# Fitting a nanobody to a flavin reductase

The nanobody covered a mixed surface on an NADH-dependent flavin reductase from Alphaproteobacteria: exposed strand and loop backbone, a patch of tyrosines, and a neighbouring helix. All structures and binding outcomes here are computational predictions, not measured results.

Target sequence: MAEGGPTLSSPLQTGFRSAMRRLSSAVGVVTAHSPQGAVGMAATSITSLTMDPPTLLLCVNRSNSFHARMAQDELFAVNLLSDHQRDISIAFGGAMRHEDRFTVGRWGEDDHGLPWLEEAQANLTCRVAKLVPYGTHTVVIAGIEAVRVAETISPLIYQDGSYL

Starting nanobody: QVQLVESGGGMVQPGGSLRLSCAASGFTFSDYSMSWVRRAPGKGPEWVSTINRDGSKISYADSVKGRFTISRDNAKNTLYLQMNSLKPEDTALYYCATEEEKFGELETHWGQGTQVTVSS

The two are predicted to dock like this:
Amino acid sequence: MAEGGPTLSSPLQTGFRSAMRRLSSAVGVVTAHSPQGAVGMAATSITSLTMDPPTLLLCVNRSNSFHARMAQDELFAVNLLSDHQRDISIAFGGAMRHEDRFTVGRWGEDDHGLPWLEEAQANLTCRVAKLVPYGTHTVVIAGIEAVRVAETISPLIYQDGSYL
Amino acid sequence: QVQLVESGGGMVQPGGSLRLSCAASGFTFSDYSMSWVRRAPGKGPEWVSTINRDGSKISYADSVKGRFTISRDNAKNTLYLQMNSLKPEDTALYYCATEEEKFGELETHWGQGTQVTVSS
Repeated sequence: MAEGGPTLSSPLQTGFRSAMRRLSSAVGVVTAHSPQGAVGMAATSITSLTMDPPTLLLCVNRSNSFHARMAQDELFAVNLLSDHQRDISIAFGGAMRHEDRFTVGRWGEDDHGLPWLEEAQANLTCRVAKLVPYGTHTVVIAGIEAVRVAETISPLIYQDGSYL
Repeated sequence: QVQLVESGGGMVQPGGSLRLSCAASGFTFSDYSMSWVRRAPGKGPEWVSTINRDGSKISYADSVKGRFTISRDNAKNTLYLQMNSLKPEDTALYYCATEEEKFGELETHWGQGTQVTVSS
């Protein structure tokens, strides 16, 4: 049974998709280590939660292979994309195999060796503080341990099924 | 299952033309924006062009503006790319693609691609 976008969407599901298309979202790539090397995925659910301590959340589909990296106290990075980095989002959205994705763009590392995308709007090193499973997804709540930002704000935005 | 099948590639001399097609199935084609993305040997994906659901908004990469024209026929579930004034740097595997926002993540669906080779 296909997940997401099936031909049997209910009227409520269709309405919800239409409603969500009105929201604009910053595009990010989340990155982590795995036994097979660096991994990552494109994401639009990155949201600040609180400043005490600095904390964000994101939602990860349980069917995405990146989900296996989300466990208590594990490190990952959030790389908020610049408006010229659409090709990075495409690579990390499943267009390329995990090991090939990091050949797109220029990648540095944080102090833990996590991939940090150069020229990104922001890079944040995060540590998983709490996981809240709900249906098809897990809400990942993570504390911020390091931050780098670009000088100029020029984010990649996704809205109504397209990059802006 | 989302299926995208590209066709129309081939070998062409510089300055020539090709028209690519992409047959789409397994989803409601008219509800989604569609893109062409290309991958040259040894390089990552390069976005080429996007057309929204009803064709009212179209965008192109700077490298192809004025030479390429994207279009769609929602009645036939088909995406097109007319490529004119082709250059050797247009040589690549061309994919038609669509993005799906899957509850907080972006997933790109694309096919096997069709090869375009521009050489003397």

Numbering is sequential along each chain, without an antibody scheme. The binder's CDR3 loop lay along target Ala42 to Ser45 and against Tyr158 and Tyr163, while its framework covered the helix around target Ile90.

Each variant was compared with its parent, the best design at that point. Replacements were carried forward only where stated.

## 1. Positions 33 and 106

The binder's serine 33 was changed to histidine and leucine 106 to tyrosine. Ser33 had hydrogen-bonded to target Ser162; Leu106 had nestled among target Val27, Thr44, Tyr158 and Tyr163, its backbone bonded to Ala42.

The variant was far inferior by the score. No reliable binding arrangement emerged, so crowding by the larger rings was only a possible explanation.

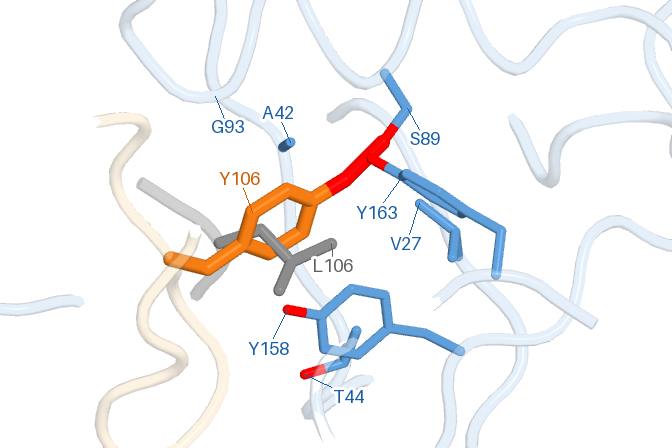
Leucine 106 to tyrosine near target Val27, Tyr158 and Tyr163, with the old side chain gray, the new orange and target residues blue. Each close-up shows one of several predicted models, with close polar atoms joined by dashes; a bond that most other predictions lack is treated as absent in the text.

## 2. Positions 104 and 106

This variant paired glycine 104 to threonine with leucine 106 to tyrosine. The Gly104 backbone had bonded to target Thr44 and Ser45, while Leu106 occupied the tyrosine-lined pocket.

The pair was predicted to be strongly deleterious, and the complex could not be modelled with confidence. Tyr106, shared with variant 1, was a suspect, though threonine may also have distorted the loop.

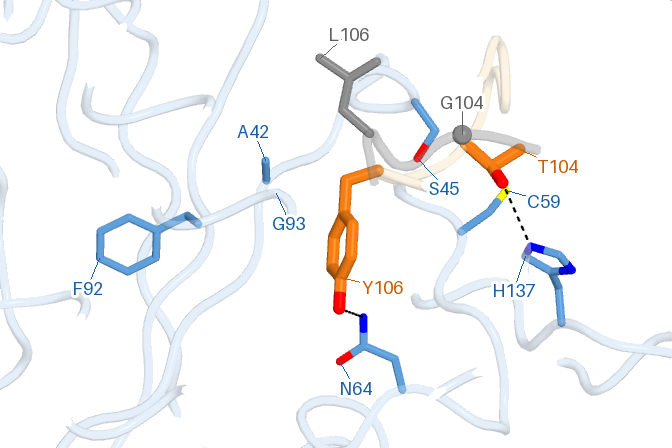
Glycine 104 to threonine and leucine 106 to tyrosine near target Ala42 and Ser45.

## 3. Positions 101 and 105

In CDR3, glutamate 101 went to aspartate and glutamate 105 to glutamine. Glu101 had hydrogen-bonded to target Thr44 and leaned on Tyr158; Glu105 had bonded to target Asn64.

These replacements were expected to help, and the variant became the parent. Asp101 kept the same contacts with a shorter chain. Gln105 rested against target Asn61 and Asn64 and bonded to the Asn61 backbone. Its amide can donate hydrogen bonds, unlike a carboxylate, which may have contributed.

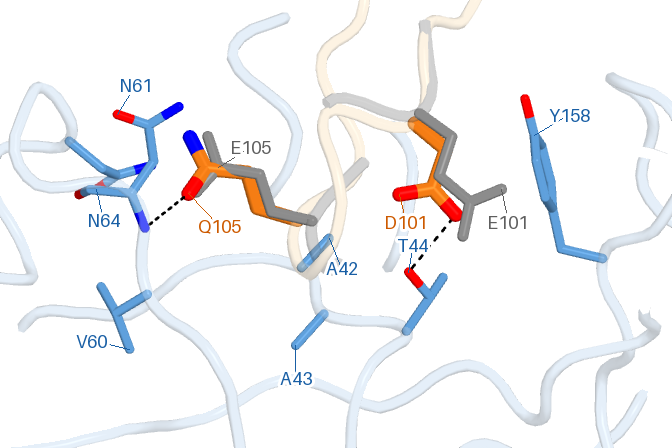
Glutamate 101 to aspartate and glutamate 105 to glutamine near target Thr44, Asn61 and Asn64.

## 4. Positions 59 and 109

The replacements serine 59 to threonine and histidine 109 to threonine altered binder residues that lacked lasting target contacts.

The predicted effect was about neutral. Thr59 only grazed target Arg86, and Thr109 found no partner, suggesting that both were peripheral.

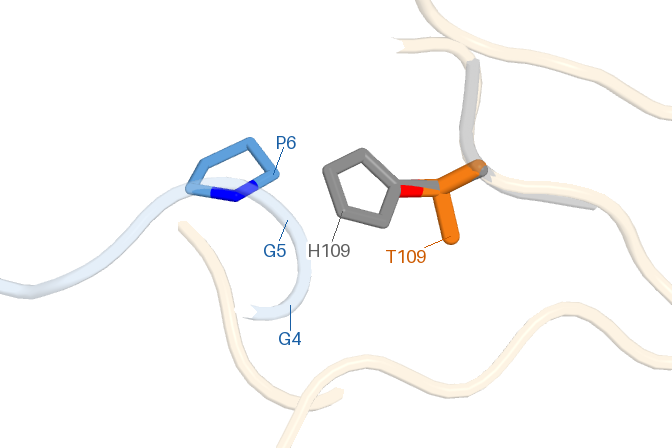
Histidine 109 to threonine, with target Gly4, Gly5 and Pro6.

## 5. Positions 26 and 107

Binder glycine 26 was changed to methionine and glutamate 107 to leucine. Gly26 had no stable partner, and Glu107 had merely brushed target Gly93.

By the score, little changed. Neither new side chain engaged the target further, so the added hydrophobic surface probably went unused.

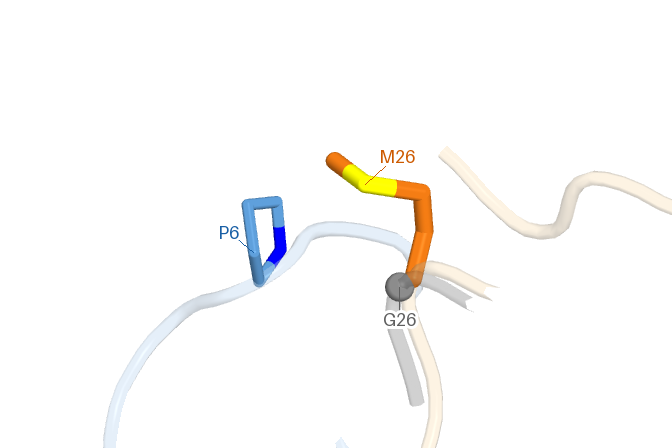
Glycine 26 to methionine, with target Pro6.

## 6. Positions 31 and 106

Here the binder's aspartate 31 went to glutamate and leucine 106 to methionine. The Asp31 backbone had bonded to target Arg21, and Leu106 had reached target Val27 in its pocket.

The change was expected to hurt. Glu31 preserved the backbone bond, while Met106 lay against target Ala42 and the tyrosines but lost Val27. An unbranched, flexible chain may have filled the pocket less well.

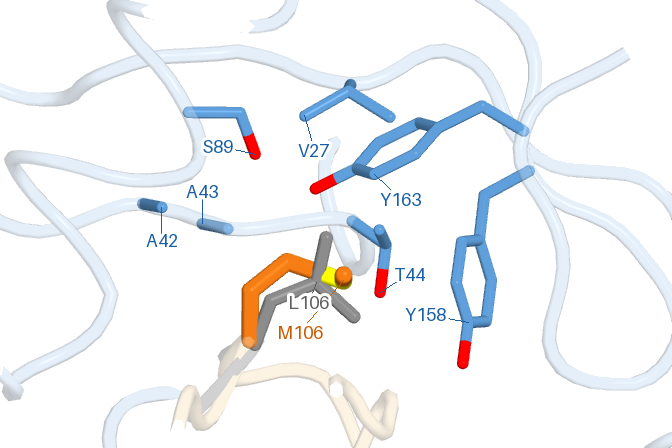
Leucine 106 to methionine among target Val27, Ala42, Tyr158 and Tyr163.

## 7. Positions 100 and 104

Glutamate 100 to leucine was combined with glycine 104 to tyrosine in CDR3. Glu100 had skimmed target Tyr158, and Gly104 had paired with the backbone of target Thr44.

This variant scored as greatly inferior and had no dependable placement. As in variant 2, a side chain at 104 may have obstructed the close approach of the backbones, although neither variant isolated it.

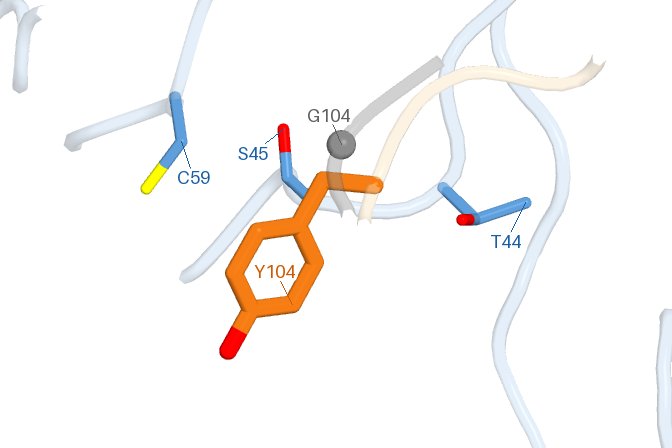
Glycine 104 to tyrosine near target Thr44, Ser45 and Cys59.

## 8. Positions 101 and 107

Binder aspartate 101 was changed to asparagine and glutamate 107 to serine. Asp101 had contacted target Thr44 and Tyr158; Glu107 had lightly touched target Gly93.

The predicted effect was strongly deleterious. Both positions kept their contacts, though binder Glu99 lost its packing against target Tyr158, and binder Gln105 its bond to target Asn61. Those shifts hardly explained so large an effect; removing two negative charges may have mattered.

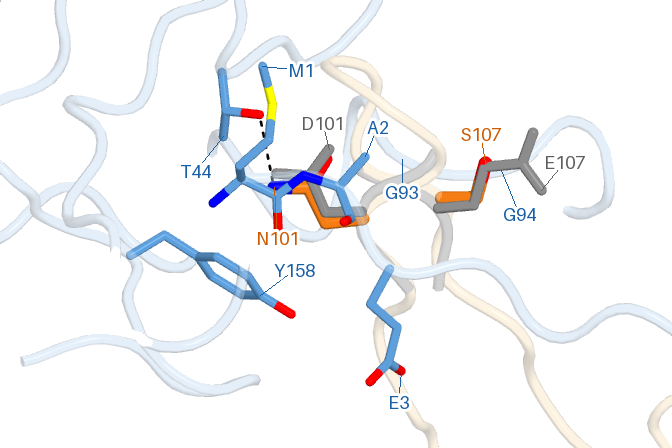
Aspartate 101 to asparagine and glutamate 107 to serine near target Thr44, Gly93 and Tyr158.

## 9. Positions 52 and 53

In CDR2, asparagine 52 went to histidine and arginine 53 to leucine. Asn52 had no persistent contact. Arg53 had formed a salt bridge with target Asp160 while lying against the like-charged target Arg21.

The result was inferior by the score. His52 gained a hydrogen bond to Asp160, but Leu53 scarcely reached either partner, and binder Ser33 lost its bond to target Ser162. The salt bridge probably outweighed any repulsion.

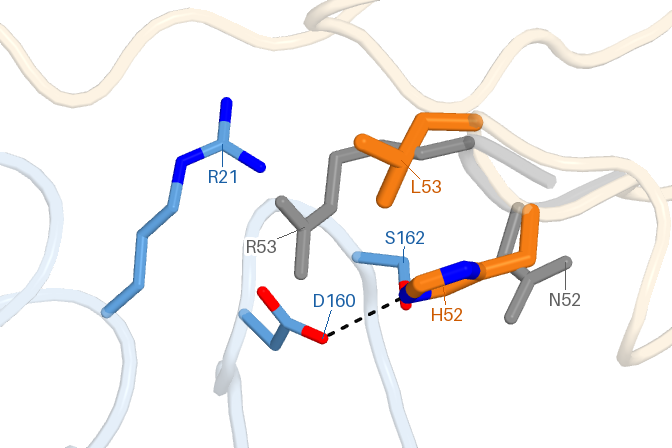
Asparagine 52 to histidine and arginine 53 to leucine near target Arg21 and Asp160.

## 10. Positions 27 and 103

The binder's phenylalanine 27 was changed to lysine and phenylalanine 103 to glycine. Phe27 had no regular target partner; Phe103 had rested on target Phe16, its backbone bonded to target His137.

The pair was predicted to be beneficial and was carried forward. Lys27 made no lasting contact, and Gly103 kept the His137 bond. The contacts did not explain the gain, though glycine may have eased loop strain.

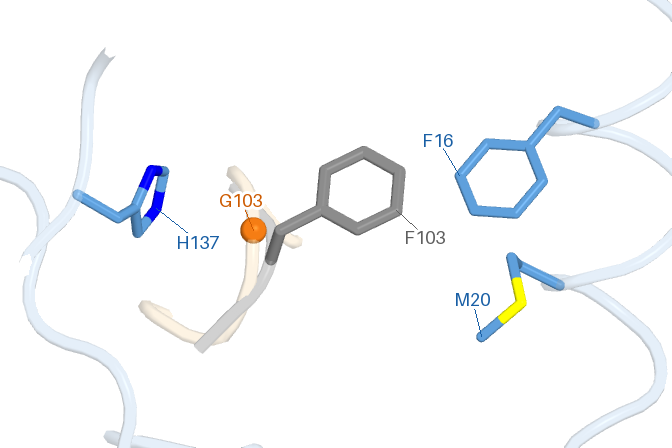
Phenylalanine 103 to glycine near target Phe16, Met20 and His137.

## 11. Positions 102 and 106

Lysine 102 to histidine accompanied leucine 106 to methionine in CDR3. The Lys102 backbone had bonded to target His137, and Leu106 had filled its pocket beside target Val27.

Together they were expected to hurt. His102 lost the bond, and Met106 again lost Val27. That repetition supported a preference for leucine without proving it.

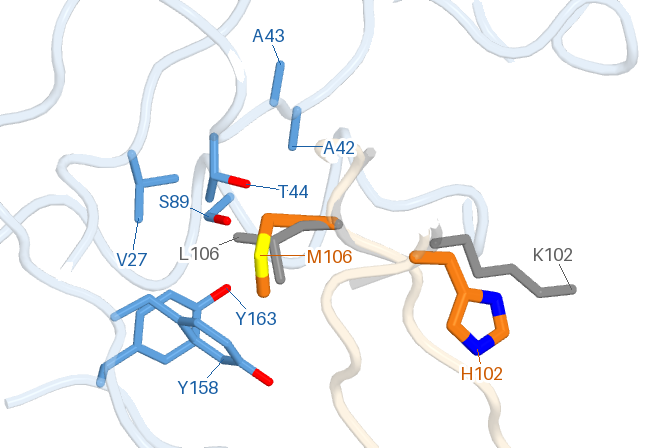
Lysine 102 to histidine and leucine 106 to methionine, with target Val27, Tyr158 and Tyr163.

## 12. Positions 33 and 107

Binder serine 33 went to alanine and glutamate 107 to tyrosine. In this parent, Ser33 had only brushed target Asp160, Gly161 and Ser162, and Glu107 target Gly93.

Superior by the score, this variant became the parent. Ala33 stayed in light contact, while Tyr107 hydrogen-bonded to target Asn64. Binder Gly104 gained a backbone bond to target Ser45, and framework Val37 and Pro45 gained packing against target Ile90 and Val104, respectively. The whole interface may have settled more closely.

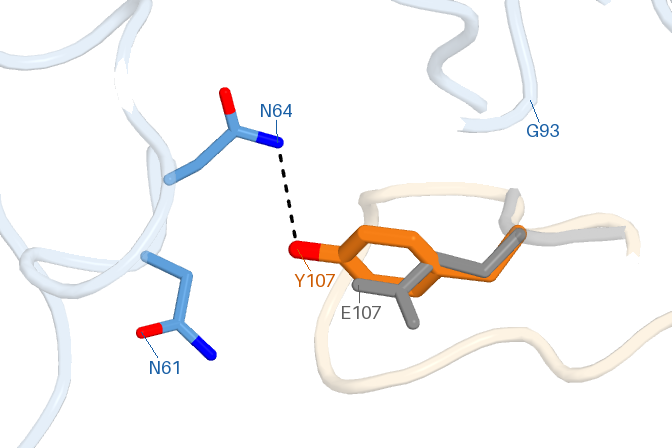
Glutamate 107 to tyrosine near target Asn61, Asn64 and Gly93.

## 13. Positions 105 and 106

The binder's glutamine 105 was returned to glutamate, and leucine 106 changed to isoleucine. Gln105 had bonded to the backbones of target Cys59 and Asn61; Leu106 had touched target Val27, Ala42, Thr44 and the tyrosines.

The combination was predicted to be deleterious. Glu105 traded those bonds for one to target Asn64, and Ile106 kept Val27 but no longer packed against Ala42. Losing the amide donor or moving the side-chain branch could each have been responsible.

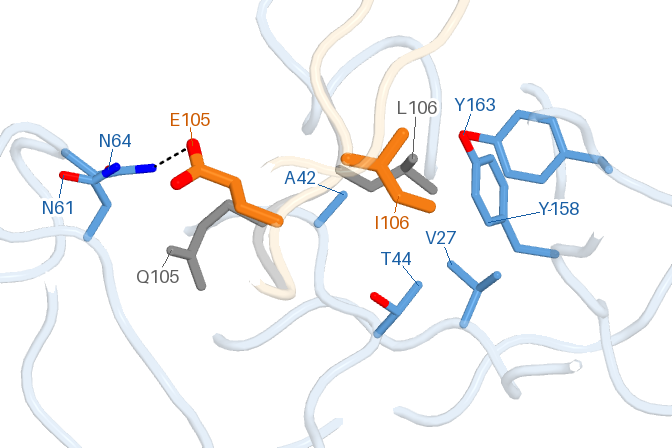
Glutamine 105 to glutamate and leucine 106 to isoleucine near target Ala42, Asn61 and Asn64.

## 14. Positions 100 and 105

Binder glutamate 100 went to valine and glutamine 105 to tryptophan. Glu100 had grazed target Tyr158, and Gln105 had bonded to target Cys59 and Asn61.

The variant scored as inferior. Val100 remained marginal, while Trp105 spread across target residues including Met41, Val60 and Phe66 but made no hydrogen bonds. Broader packing apparently did not repay the loss of those bonds, the charge at 100, or both.

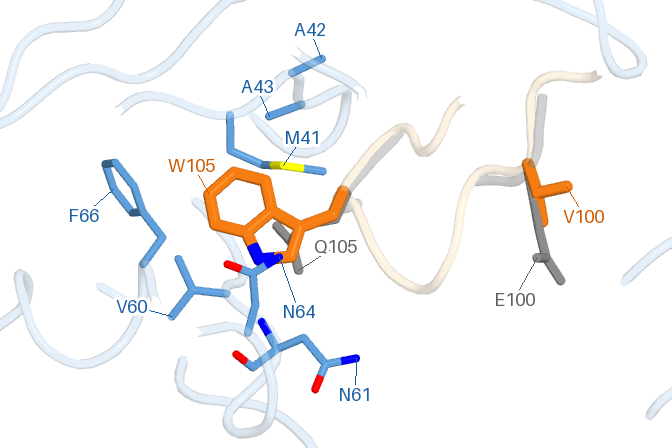
Glutamate 100 to valine and glutamine 105 to tryptophan, with target Met41, Val60 and Phe66.

## 15. Positions 100 and 103

The CDR3 replacements were glutamate 100 to leucine and glycine 103 to serine. Glu100 had skimmed target Tyr158, and the Gly103 backbone had bonded to target His137.

They were expected to hurt badly, and no trustworthy complex was obtained. Position 103 had earlier accommodated phenylalanine, so suspicion fell more on Leu100 than on serine's size.

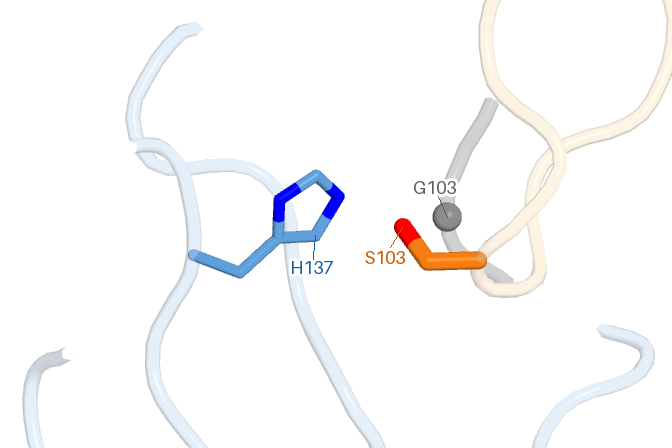
Glycine 103 to serine beside target His137.

## 16. Positions 32 and 100

Binder tyrosine 32 was changed to leucine and glutamate 100 to tryptophan. The old residues had made glancing contact with target Arg21 and Tyr158, respectively.

A large deleterious effect was predicted. Leu32 had no stable partner, Trp100 still only brushed Tyr158, and binder Lys102 lost its bond to target His137. Glu100 may have supported the loop through charge or shape, which its direct contacts would not reveal.

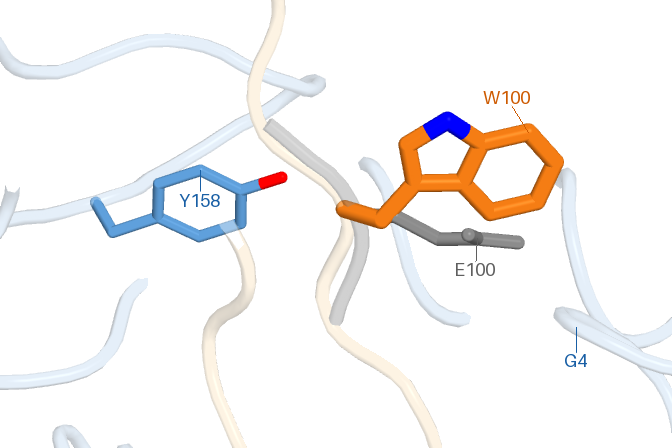
Glutamate 100 to tryptophan, with target Gly4 and Tyr158.

## 17. Positions 33 and 107

The binder's alanine 33 went to histidine and tyrosine 107 to glutamine. Ala33 had lightly touched target Gly161 and Ser162, and Tyr107 had bonded to target Asn64.

By the score, the variant was inferior. His33 pressed against Gly161 and Ser162, but Gln107 missed Asn64, and binder Lys102, Gly104 and Gln105 each lost a bond involving backbone. Either replacement might have shifted CDR3.

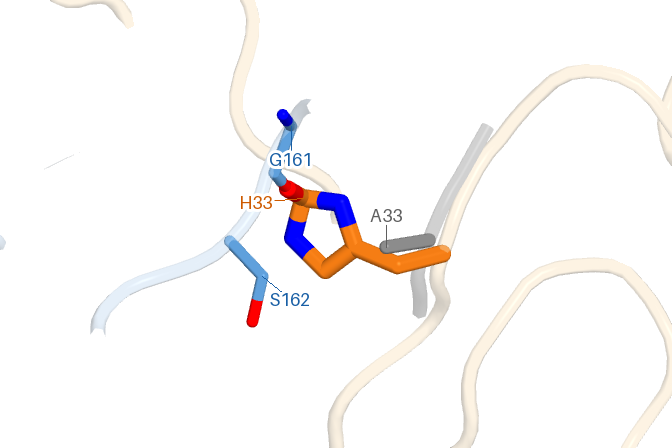
Alanine 33 to histidine beside target Gly161 and Ser162.

## 18. Positions 100 and 108

Glutamate 100 to tryptophan was paired with threonine 108 to tyrosine in CDR3. Glu100 had grazed target Tyr158; Thr108 had leaned on target Ile90 and paired with the Gly93 backbone.

The pair was expected to hurt considerably. Tyr108 retained those contacts and Trp100 added none, while binder Leu106 and Trp110 lost packing against target Ala42 and Met96, respectively. Removing Glu100 was again a plausible cause, though never tested alone.

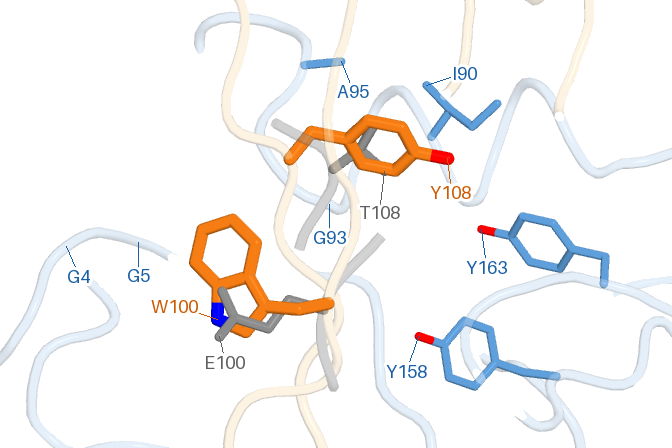
Glutamate 100 to tryptophan and threonine 108 to tyrosine near target Ile90, Gly93 and Tyr158.

## What this target wants from a binder

Variant 12 was the best overall, far superior to the start by the score, with a confidently modelled interface. It carried Lys27, Ala33, Asp101, Gly103, Gln105 and Tyr107.

Final nanobody: QVQLVESGGGMVQPGGSLRLSCAASGKTFSDYAMSWVRRAPGKGPEWVSTINRDGSKISYADSVKGRFTISRDNAKNTLYLQMNSLKPEDTALYYCATEEDKGGQLYTHWGQGTQVTVSS

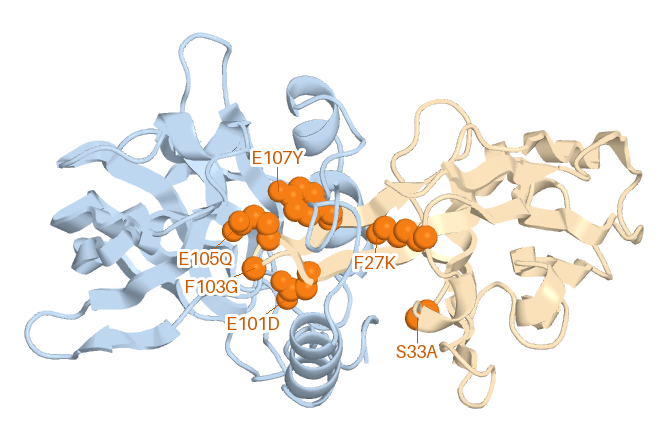
The final complex, with the target pale blue, the binder pale orange and side chains differing from the start as orange spheres.

Because replacements came in pairs, individual preferences remained inferences. The predictions favored a CDR3 held by its backbone to target Ala42, Thr44, Ser45, Gly93 and His137. Within that loop, they favored glycines at 103 and 104, a short acid at 101, an amide donor at 105, leucine at 106 for the tyrosine-lined pocket, and tyrosine at 107 to reach target Asn64. Outside it, they favored a small residue at 33, Arg53 opposite target Asp160, and hydrophobic framework residues (Val37, Pro45, Trp47, Trp110) over the target's helix and adjoining loop.

They disfavored bulk at binder position 104, tyrosine, methionine or isoleucine at 106, glutamate or tryptophan at 105, removing the charges at 101 and 107 together, and hydrophobic substitutes for Glu100, despite its slight contact with the target.